Nanobody variants against a Thermodesulfobacteriota sulfurtransferase

The target is a sulfurtransferase from Thermodesulfobacteriota, possibly just one domain of the protein. The site combines helices and loops in the C-terminal half of the chain.

Target sequence: MISHYLELNGKRYLLSDNYQLLDLTSWDFQIRDYIARQLNLKLSDDHVKVIELIRRSYEQREKHPFVRVVTADMAREMGPEKGTMRYFYGLFPKGIHQAFQLAGLPMQGFCF

Starting nanobody sequence: EVQLVESGGGLVQAGGSLRLSCVASGINLEFAGMAWYRQPPGNERDWVATIFLSEIKYADSVKGRFTVSRDNAKNTLYLQMNSLEPEDTATYYCWDKDSDIWGQGTLVTVSS

The two are predicted to dock like this:
Amino acid sequence: MISHYLELNGKRYLLSDNYQLLDLTSWDFQIRDYIARQLNLKLSDDHVKVIELIRRSYEQREKHPFVRVVTADMAREMGPEKGTMRYFYGLFPKGIHQAFQLAGLPMQGFCF
Amino acid sequence: EVQLVESGGGLVQAGGSLRLSCVASGINLEFAGMAWYRQPPGNERDWVATIFLSEIKYADSVKGRFTVSRDNAKNTLYLQMNSLEPEDTATYYCWDKDSDIWGQGTLVTVSS
């Protein structure tokens, strides 16, 4: 894995060449927004809410949440109309792994 | 709405070939963790193969005979089955690990 440092407003971030954050404790809104720009994804308020839900879920369980866990959290915190797979994939067209990258979660291993 | 639809099953003589398709809607297969499973008559579902990004794994029973591929432009997953044996008779399912959505399946019958 090729990695490099990025500096934003005096803070350094360790990134892979595909914009995966490698030091998860450094995550903040600055690196979140930088990664979103590299992915050509405009973050709405709802994107930010879902990213925060994913980060909380990971912090509580120390594992990547399944889509159904995320949509259940979305239903509870954003309302049932937004707590659907359709709405989730509307926000993150490339799927939950894109959302994990924006949330600064560690890369998932290949496991079925 | 997230949907997976398998097709391409049928009756084939032992030693023959078939190609199964799994067309997805509501998810982007390029970034999904996908799998093929099969359920022989009267038995449990058995894992056949998994694909995630560039990584593909096969069950020992099909290795060398079956090939998984993906056409991102058509959002379609394929299973090329060669050198078919009567033991390959089963309903074949595609599965999206991230959303836990299954297709309805396509029946493959291999006659001796």

Numbering runs sequentially along each chain and follows no antibody scheme. Nothing is measured in a lab: the structures are computed, and every effect is called from a prediction.

On the target, V67, R68, M85, Y89, I96 and H97 lie in helices, while F66, P93, K94, G95, Q108, F110 and F112 lie in loops. The starting binder reaches this surface with all three CDR loops and framework residue V2. Replacements are always in the binder, and each variant is made from, and compared with, the best design so far.

E55Y+K57M gives much lower predicted affinity. Both CDR2 residues originally lie against target F110, and the variant has no reliable pose. An aromatic ring and a thioether might seem good partners for phenylalanine, but exchanging the two charges for them does not suit this model. The starting design is kept.

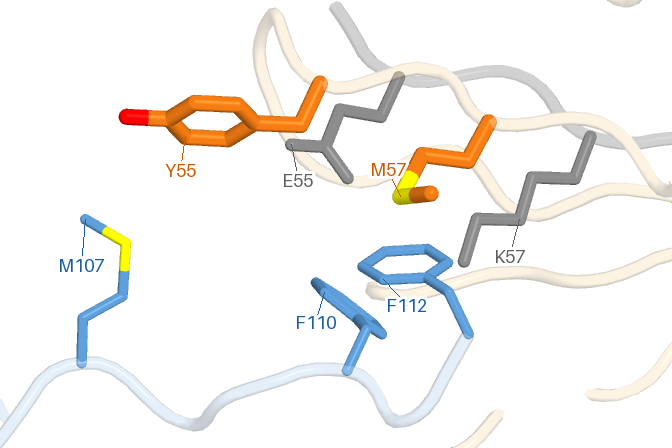
E55Y+K57M near target M107, F110 and F112, with old side chains in gray, new ones in orange and target residues in blue. Here and below, any dashes link polar atoms that lie close in one sampled model; the description keeps to bonds found in a majority of the models.

With A32Q+S99T, predicted affinity is higher. In CDR1, A32 has no steady contact, whereas the longer Q32 rests on target Y89 and hydrogen bonds to it. In CDR3, S99 touches only target M85, while T99, with its extra methyl group, also reaches V67 and Y89. Closing in on the tyrosine from two loops plausibly explains the gain, though neither replacement can be credited alone. Both are carried forward.

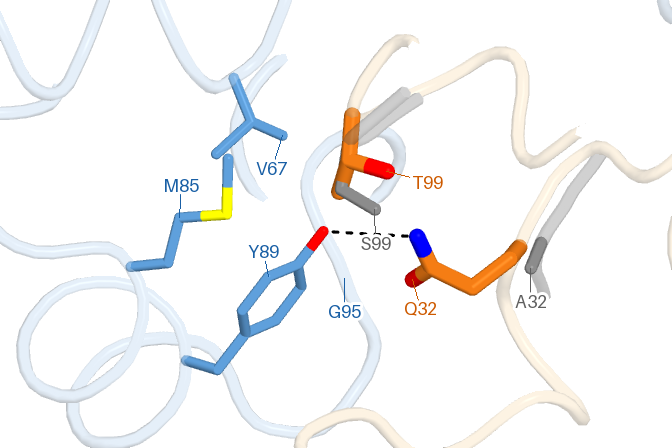
A32Q+S99T beside target V67, M85 and Y89.

F31L+K97R lowers predicted affinity sharply. Beforehand, F31 in CDR1 lies against target K94, and K97 in CDR3 only grazes target F66 and Q108. Afterward, the binder cannot be placed with confidence. Leucine lacks a flat face for the lysine chain and arginine brings a bulkier charged tip, so either could be responsible.

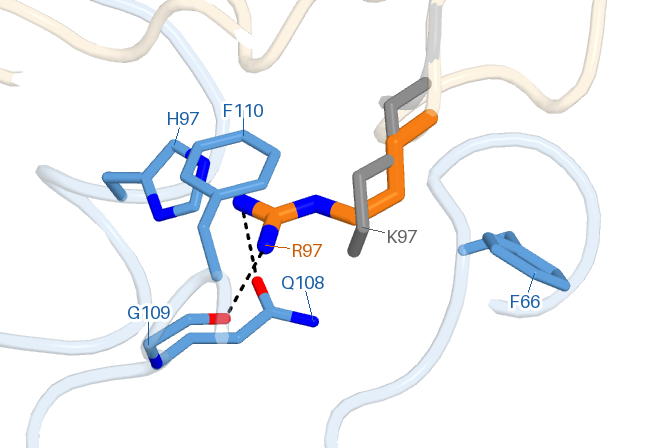
K97R near target F66, Q108 and F110.

D98F+I101L, both in CDR3, leaves predicted affinity about the same. D98 makes a backbone-to-backbone hydrogen bond with target V67, sits against I96 and H97, and hydrogen bonds to H97. F98 keeps the backbone bond and the packing, and trades the H97 bond for contact with target F110. L101 loses the contact I101 has with target M85.

Elsewhere, binder K97 gains a hydrogen bond to the backbone of target G109, the backbone of binder T99 bonds to target R68, and binder D100 meets target F66. However, binder Q32 and T99 both leave target Y89. Gains and losses appear to cancel, and the variant is not adopted.

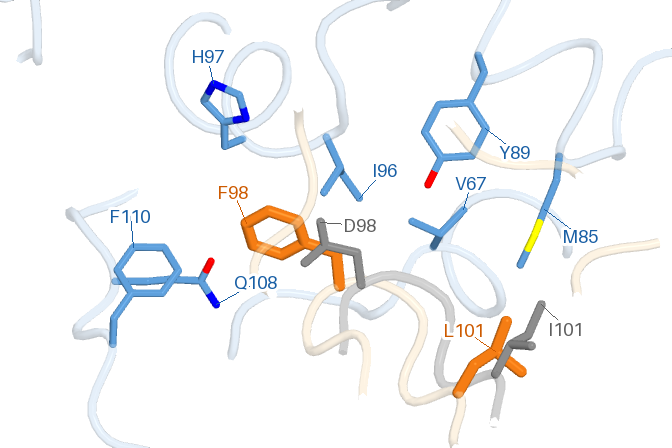
D98F+I101L among target V67, M85, I96, H97 and F110.

Predicted affinity is far lower for Q32Y+D98Y. The replacements remove the side chains that hydrogen bond to target Y89 and H97, and no dependable pose emerges. Since phenylalanine can be accommodated at binder position 98, a ring there is not enough to explain this. The extra hydroxyl, or crowding between two new tyrosines, may be the difficulty.

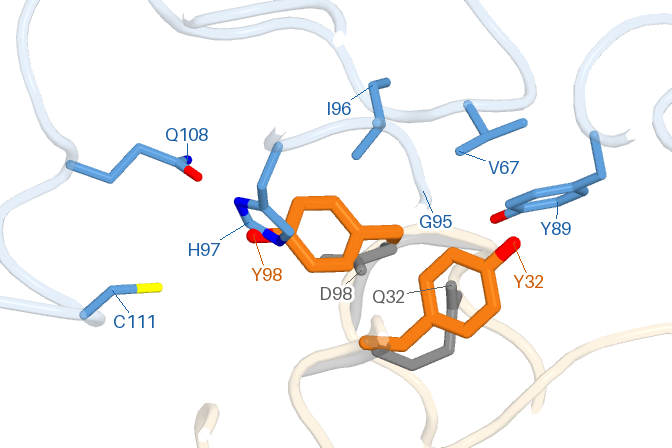
Q32Y+D98Y laid onto the earlier design's pose, near target V67, Y89 and H97.

F31G+T99P also brings a large drop in predicted affinity. Glycine removes the ring that meets target K94, and proline takes the place of the threonine touching target V67, M85 and Y89. The pose becomes uncertain. Proline might distort the backbone next to binder D98, while glycine might loosen CDR1.

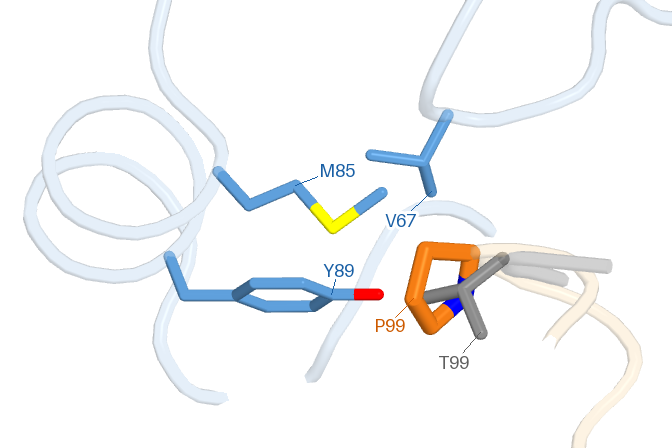
T99P laid onto the earlier design's pose, beside target V67, M85 and Y89.

For T99S+D100N, predicted affinity falls steeply. Binder D100 in CDR3 forms a salt bridge with target R68, which neutral asparagine cannot reproduce, and serine gives up the methyl group of T99. The model finds no convincing arrangement. The starting design binds in the model with S99, so the lost charge is a reasonable suspect, though it is not tested alone.

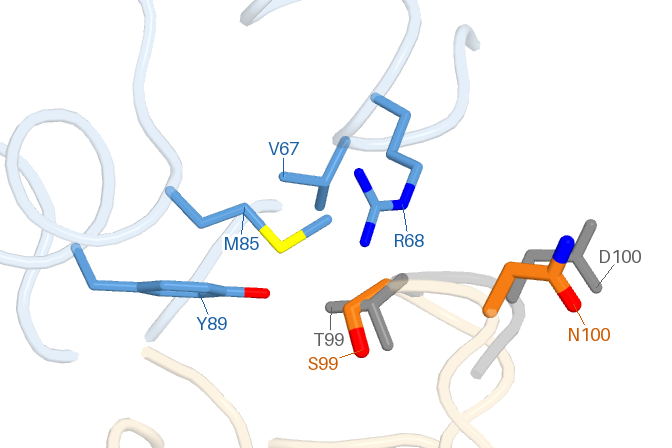
T99S+D100N near target V67, R68, M85 and Y89.

I27V+F52N has much lower predicted affinity. In CDR1, V27 still touches target Y89 as I27 does. In CDR2, F52 lies against both target H97 and F110, but the small, polar N52 holds neither. A new contact between binder V2 and target M85 does not compensate. The contacts suggest that losing the ring at 52 is the main cost.

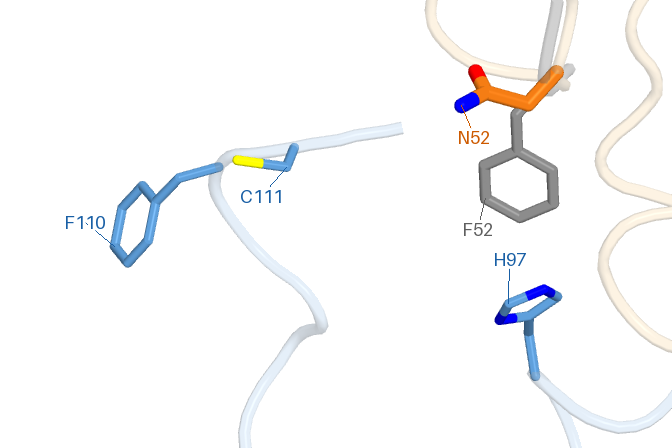
F52N beside target H97 and F110.

F31M+D98S puts predicted affinity far below that of the best design so far. Flexible methionine replaces the ring on target K94, and serine shortens and neutralizes the side chain that meets target I96 and H97. With no trustworthy pose, the two effects cannot be separated.

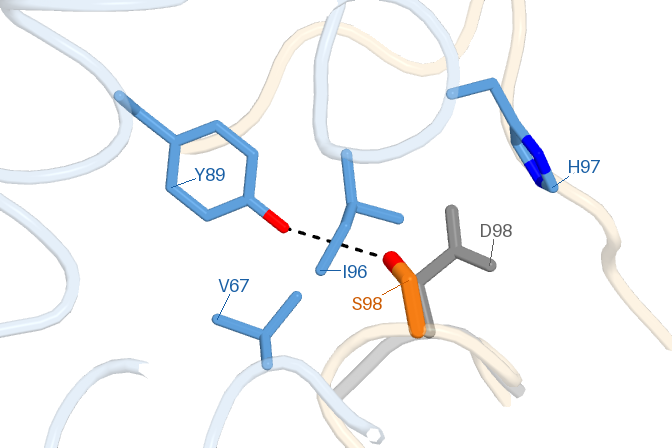
D98S near target V67, I96 and H97.

With K57H+D98G, predicted affinity is again much lower. Binder K57 has no steady contact at this stage, whereas D98 is closely engaged with target V67, I96 and H97. The variant has no well-defined pose. Glycine seems the likelier cause, since it removes all side-chain packing and makes the hydrogen-bonded backbone more flexible.

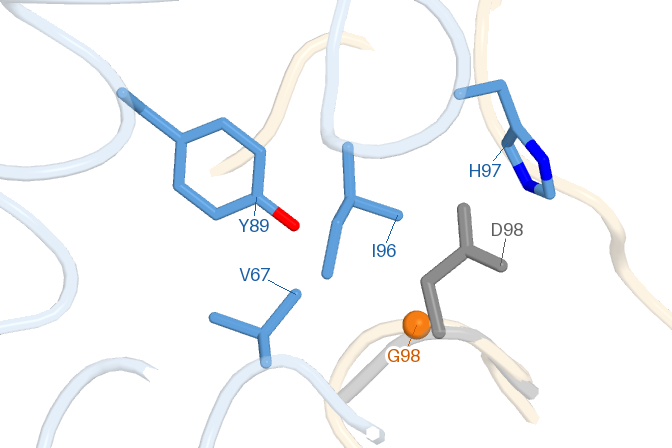
D98G laid onto the earlier design's pose, near target V67, I96 and H97.

F31M+F52M reduces predicted affinity greatly. It removes the ring on target K94 along with the ring on target H97 and F110, and the binder's position becomes unreliable. Methionine is hydrophobic too, so the result hints that a rigid, flat shape matters at one or both positions.

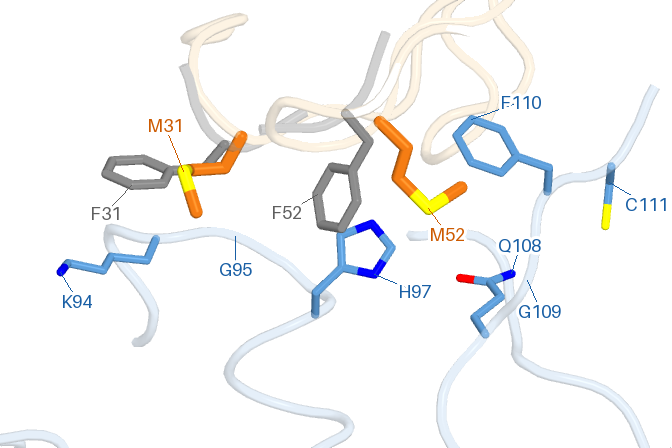
F31M+F52M near target K94, H97 and F110.

Predicted affinity for F52L+D98M is far lower. Both original residues contact target H97, and no credible pose remains once they are replaced. Leucine lacks the aromatic face, and methionine cannot match the aspartate's hydrogen bond, so the pair may weaken two holds on the same histidine.

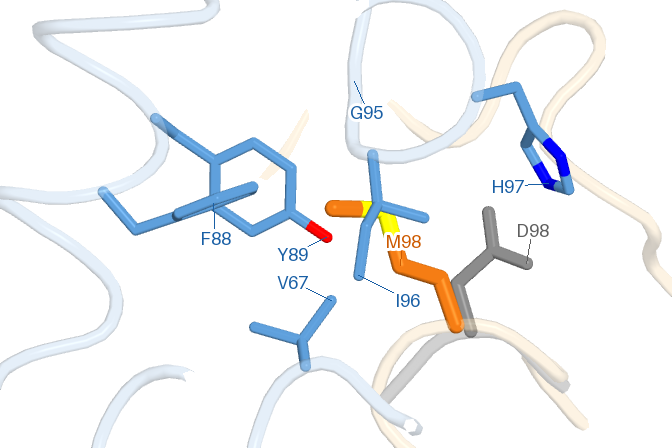
D98M laid onto the earlier design's pose, near target V67, I96 and H97.

G33D+T50Y makes little difference to predicted affinity. In CDR1, G33 just brushes target H97, and D33 is similarly marginal against H97 and Q108. In CDR2, T50 touches target F110, while the larger Y50 reaches F112 as well. Binder V2 and D100 pick up target M85 and F66, respectively. There seems to be room for these side chains, but the added contacts bring no net benefit and neither is kept.

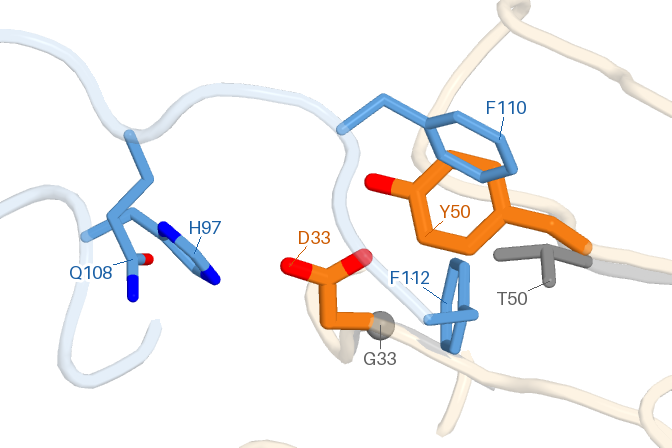
G33D+T50Y beside target H97, Q108, F110 and F112.

G33D+F52L gives lower predicted affinity. Binder D33 now rests on target H97 and binder D100 gains target F66, but L52 holds only target F110, losing the H97 contact that F52 makes. Because G33D is tolerated alongside T50Y, leucine is the more probable cause, perhaps being too compact to span both rings.

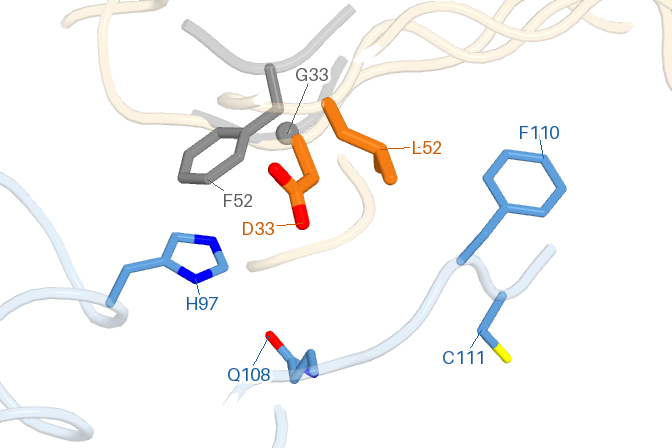
G33D+F52L near target H97, Q108 and F110.

Predicted affinity rises with G33P+A35V, both in CDR1. P33 only skims target H97, as glycine does, and neither A35 nor V35 has a steady target contact. Binder K57 gains a hydrogen bond to the backbone of target F110, while binder T99 loses target V67. The contacts do not readily explain the gain; proline may stiffen the loop, and valine may fill space at its base. This becomes the best design so far.

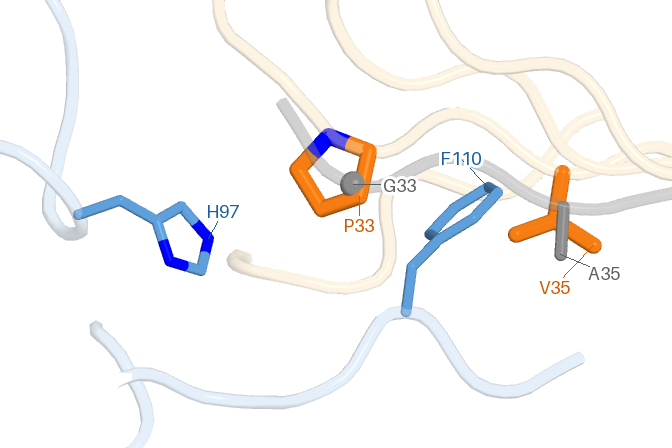
G33P+A35V near target H97 and F110.

S54D+K97Y yields higher predicted affinity. Position 54 in CDR2 has no steady contact before or after. Binder K97 touches only target F112 at this point, whereas Y97 lies against F66, F110 and F112. A neutral ring should suit this cluster of phenylalanines better than a charged amine, making K97Y the likely contributor, although it is not isolated. Binder P33 also settles onto target H97 and F110, and binder V35 onto F112, while binder E55 and K57 let go of F110. Both replacements are carried forward.

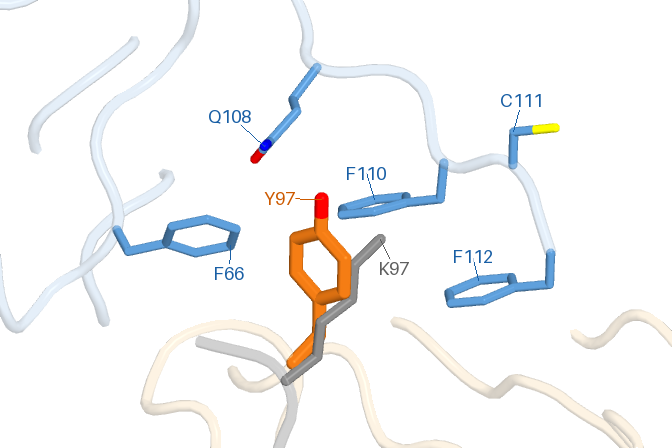
K97Y among target F66, F110 and F112.

F52H+D100Y makes predicted affinity much lower. Binder H52 keeps the contacts of F52 with target H97 and F110, though its ring is smaller and more polar. Binder Y100 touches target F66 but gives up the salt bridge to R68, and binder V2 gains target M85. The missing charge pair is the clearest loss and would fit the earlier D100N variant, but the histidine may contribute too.

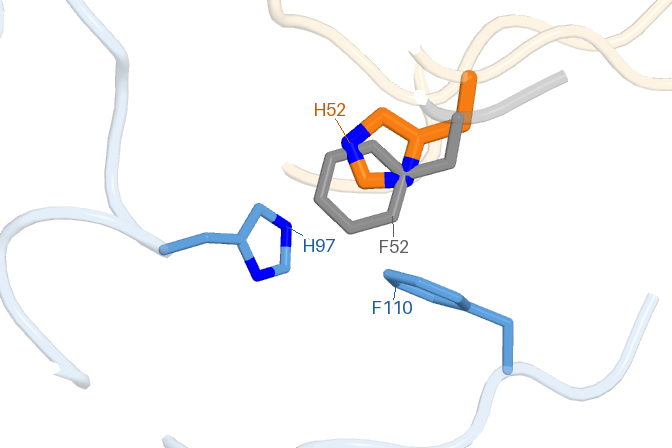
F52H beside target H97 and F110.

F52Y+T99S shows a large fall in predicted affinity. Binder Y52 keeps target F110 but loses H97, and binder S99 keeps target M85 but loses Y89. Binder Q32 also parts from target Y89, hydrogen bond included, and binder P33 from target H97. Adding one hydroxyl and removing one methyl group appears enough to disturb the fit around both residues.

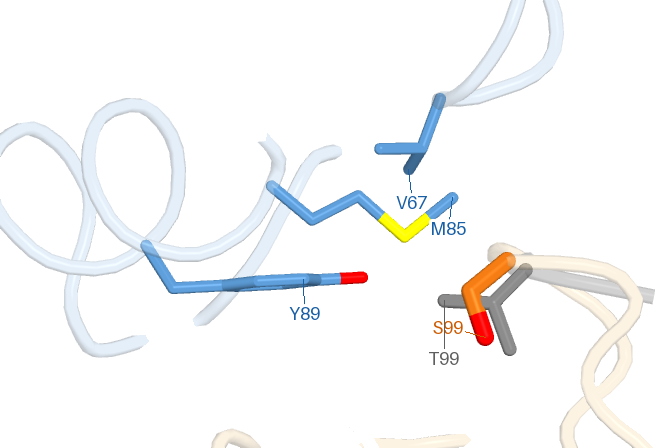
T99S near target V67, M85 and Y89.

The best design overall carries A32Q+G33P+A35V+S54D+K97Y+S99T. Its predicted affinity is much higher than that of the start, and its interface is modelled with confidence.

Final nanobody sequence: EVQLVESGGGLVQAGGSLRLSCVASGINLEFQPMVWYRQPPGNERDWVATIFLDEIKYADSVKGRFTVSRDNAKNTLYLQMNSLEPEDTATYYCWDYDTDIWGQGTLVTVSS

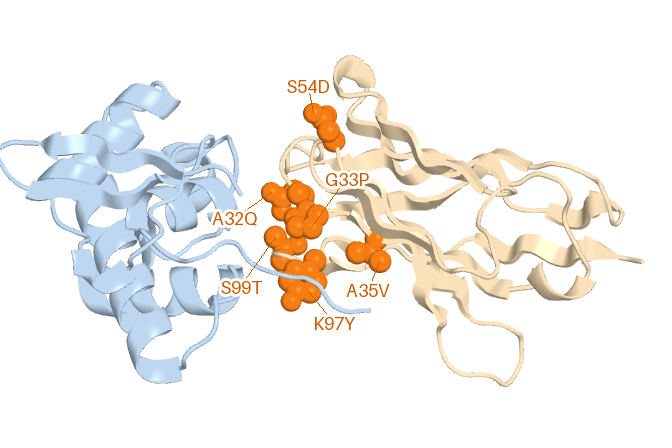
The final complex, with the target in pale blue, the binder in pale orange and side chains that differ from the start as orange spheres.

The predictions favor a binder that covers the target's aromatic residues with well-fitted, mostly nonpolar side chains. Binder Y97 meets target F66, F110 and F112, with binder V35, W47, T50 and W95 also around F112. Binder F52 and P33 each span target H97 and F110. On the helix bearing target M85 and Y89, the favored arrangement has a small branched threonine at binder position 99 touching both, and a glutamine at 32 hydrogen bonding to the tyrosine. Binder I27 supports Y89 and I101 supports M85, while the ring of binder F31 covers target K94.

The predictions also favor two acidic residues in CDR3. Binder D100 pairs with target R68, and binder D98 hydrogen bonds to target H97 while its backbone bonds to V67. Phenylalanine is the only alternative at 98 seen in a variant that holds its predicted affinity.

The changes to avoid, on these predictions, are replacing binder F31 or F52, even with similar residues, removing the charge at 100, putting serine or glycine at 98, and exchanging T99 for serine or proline. Every replacement is tested as part of a pair, so these preferences for individual positions remain inferences.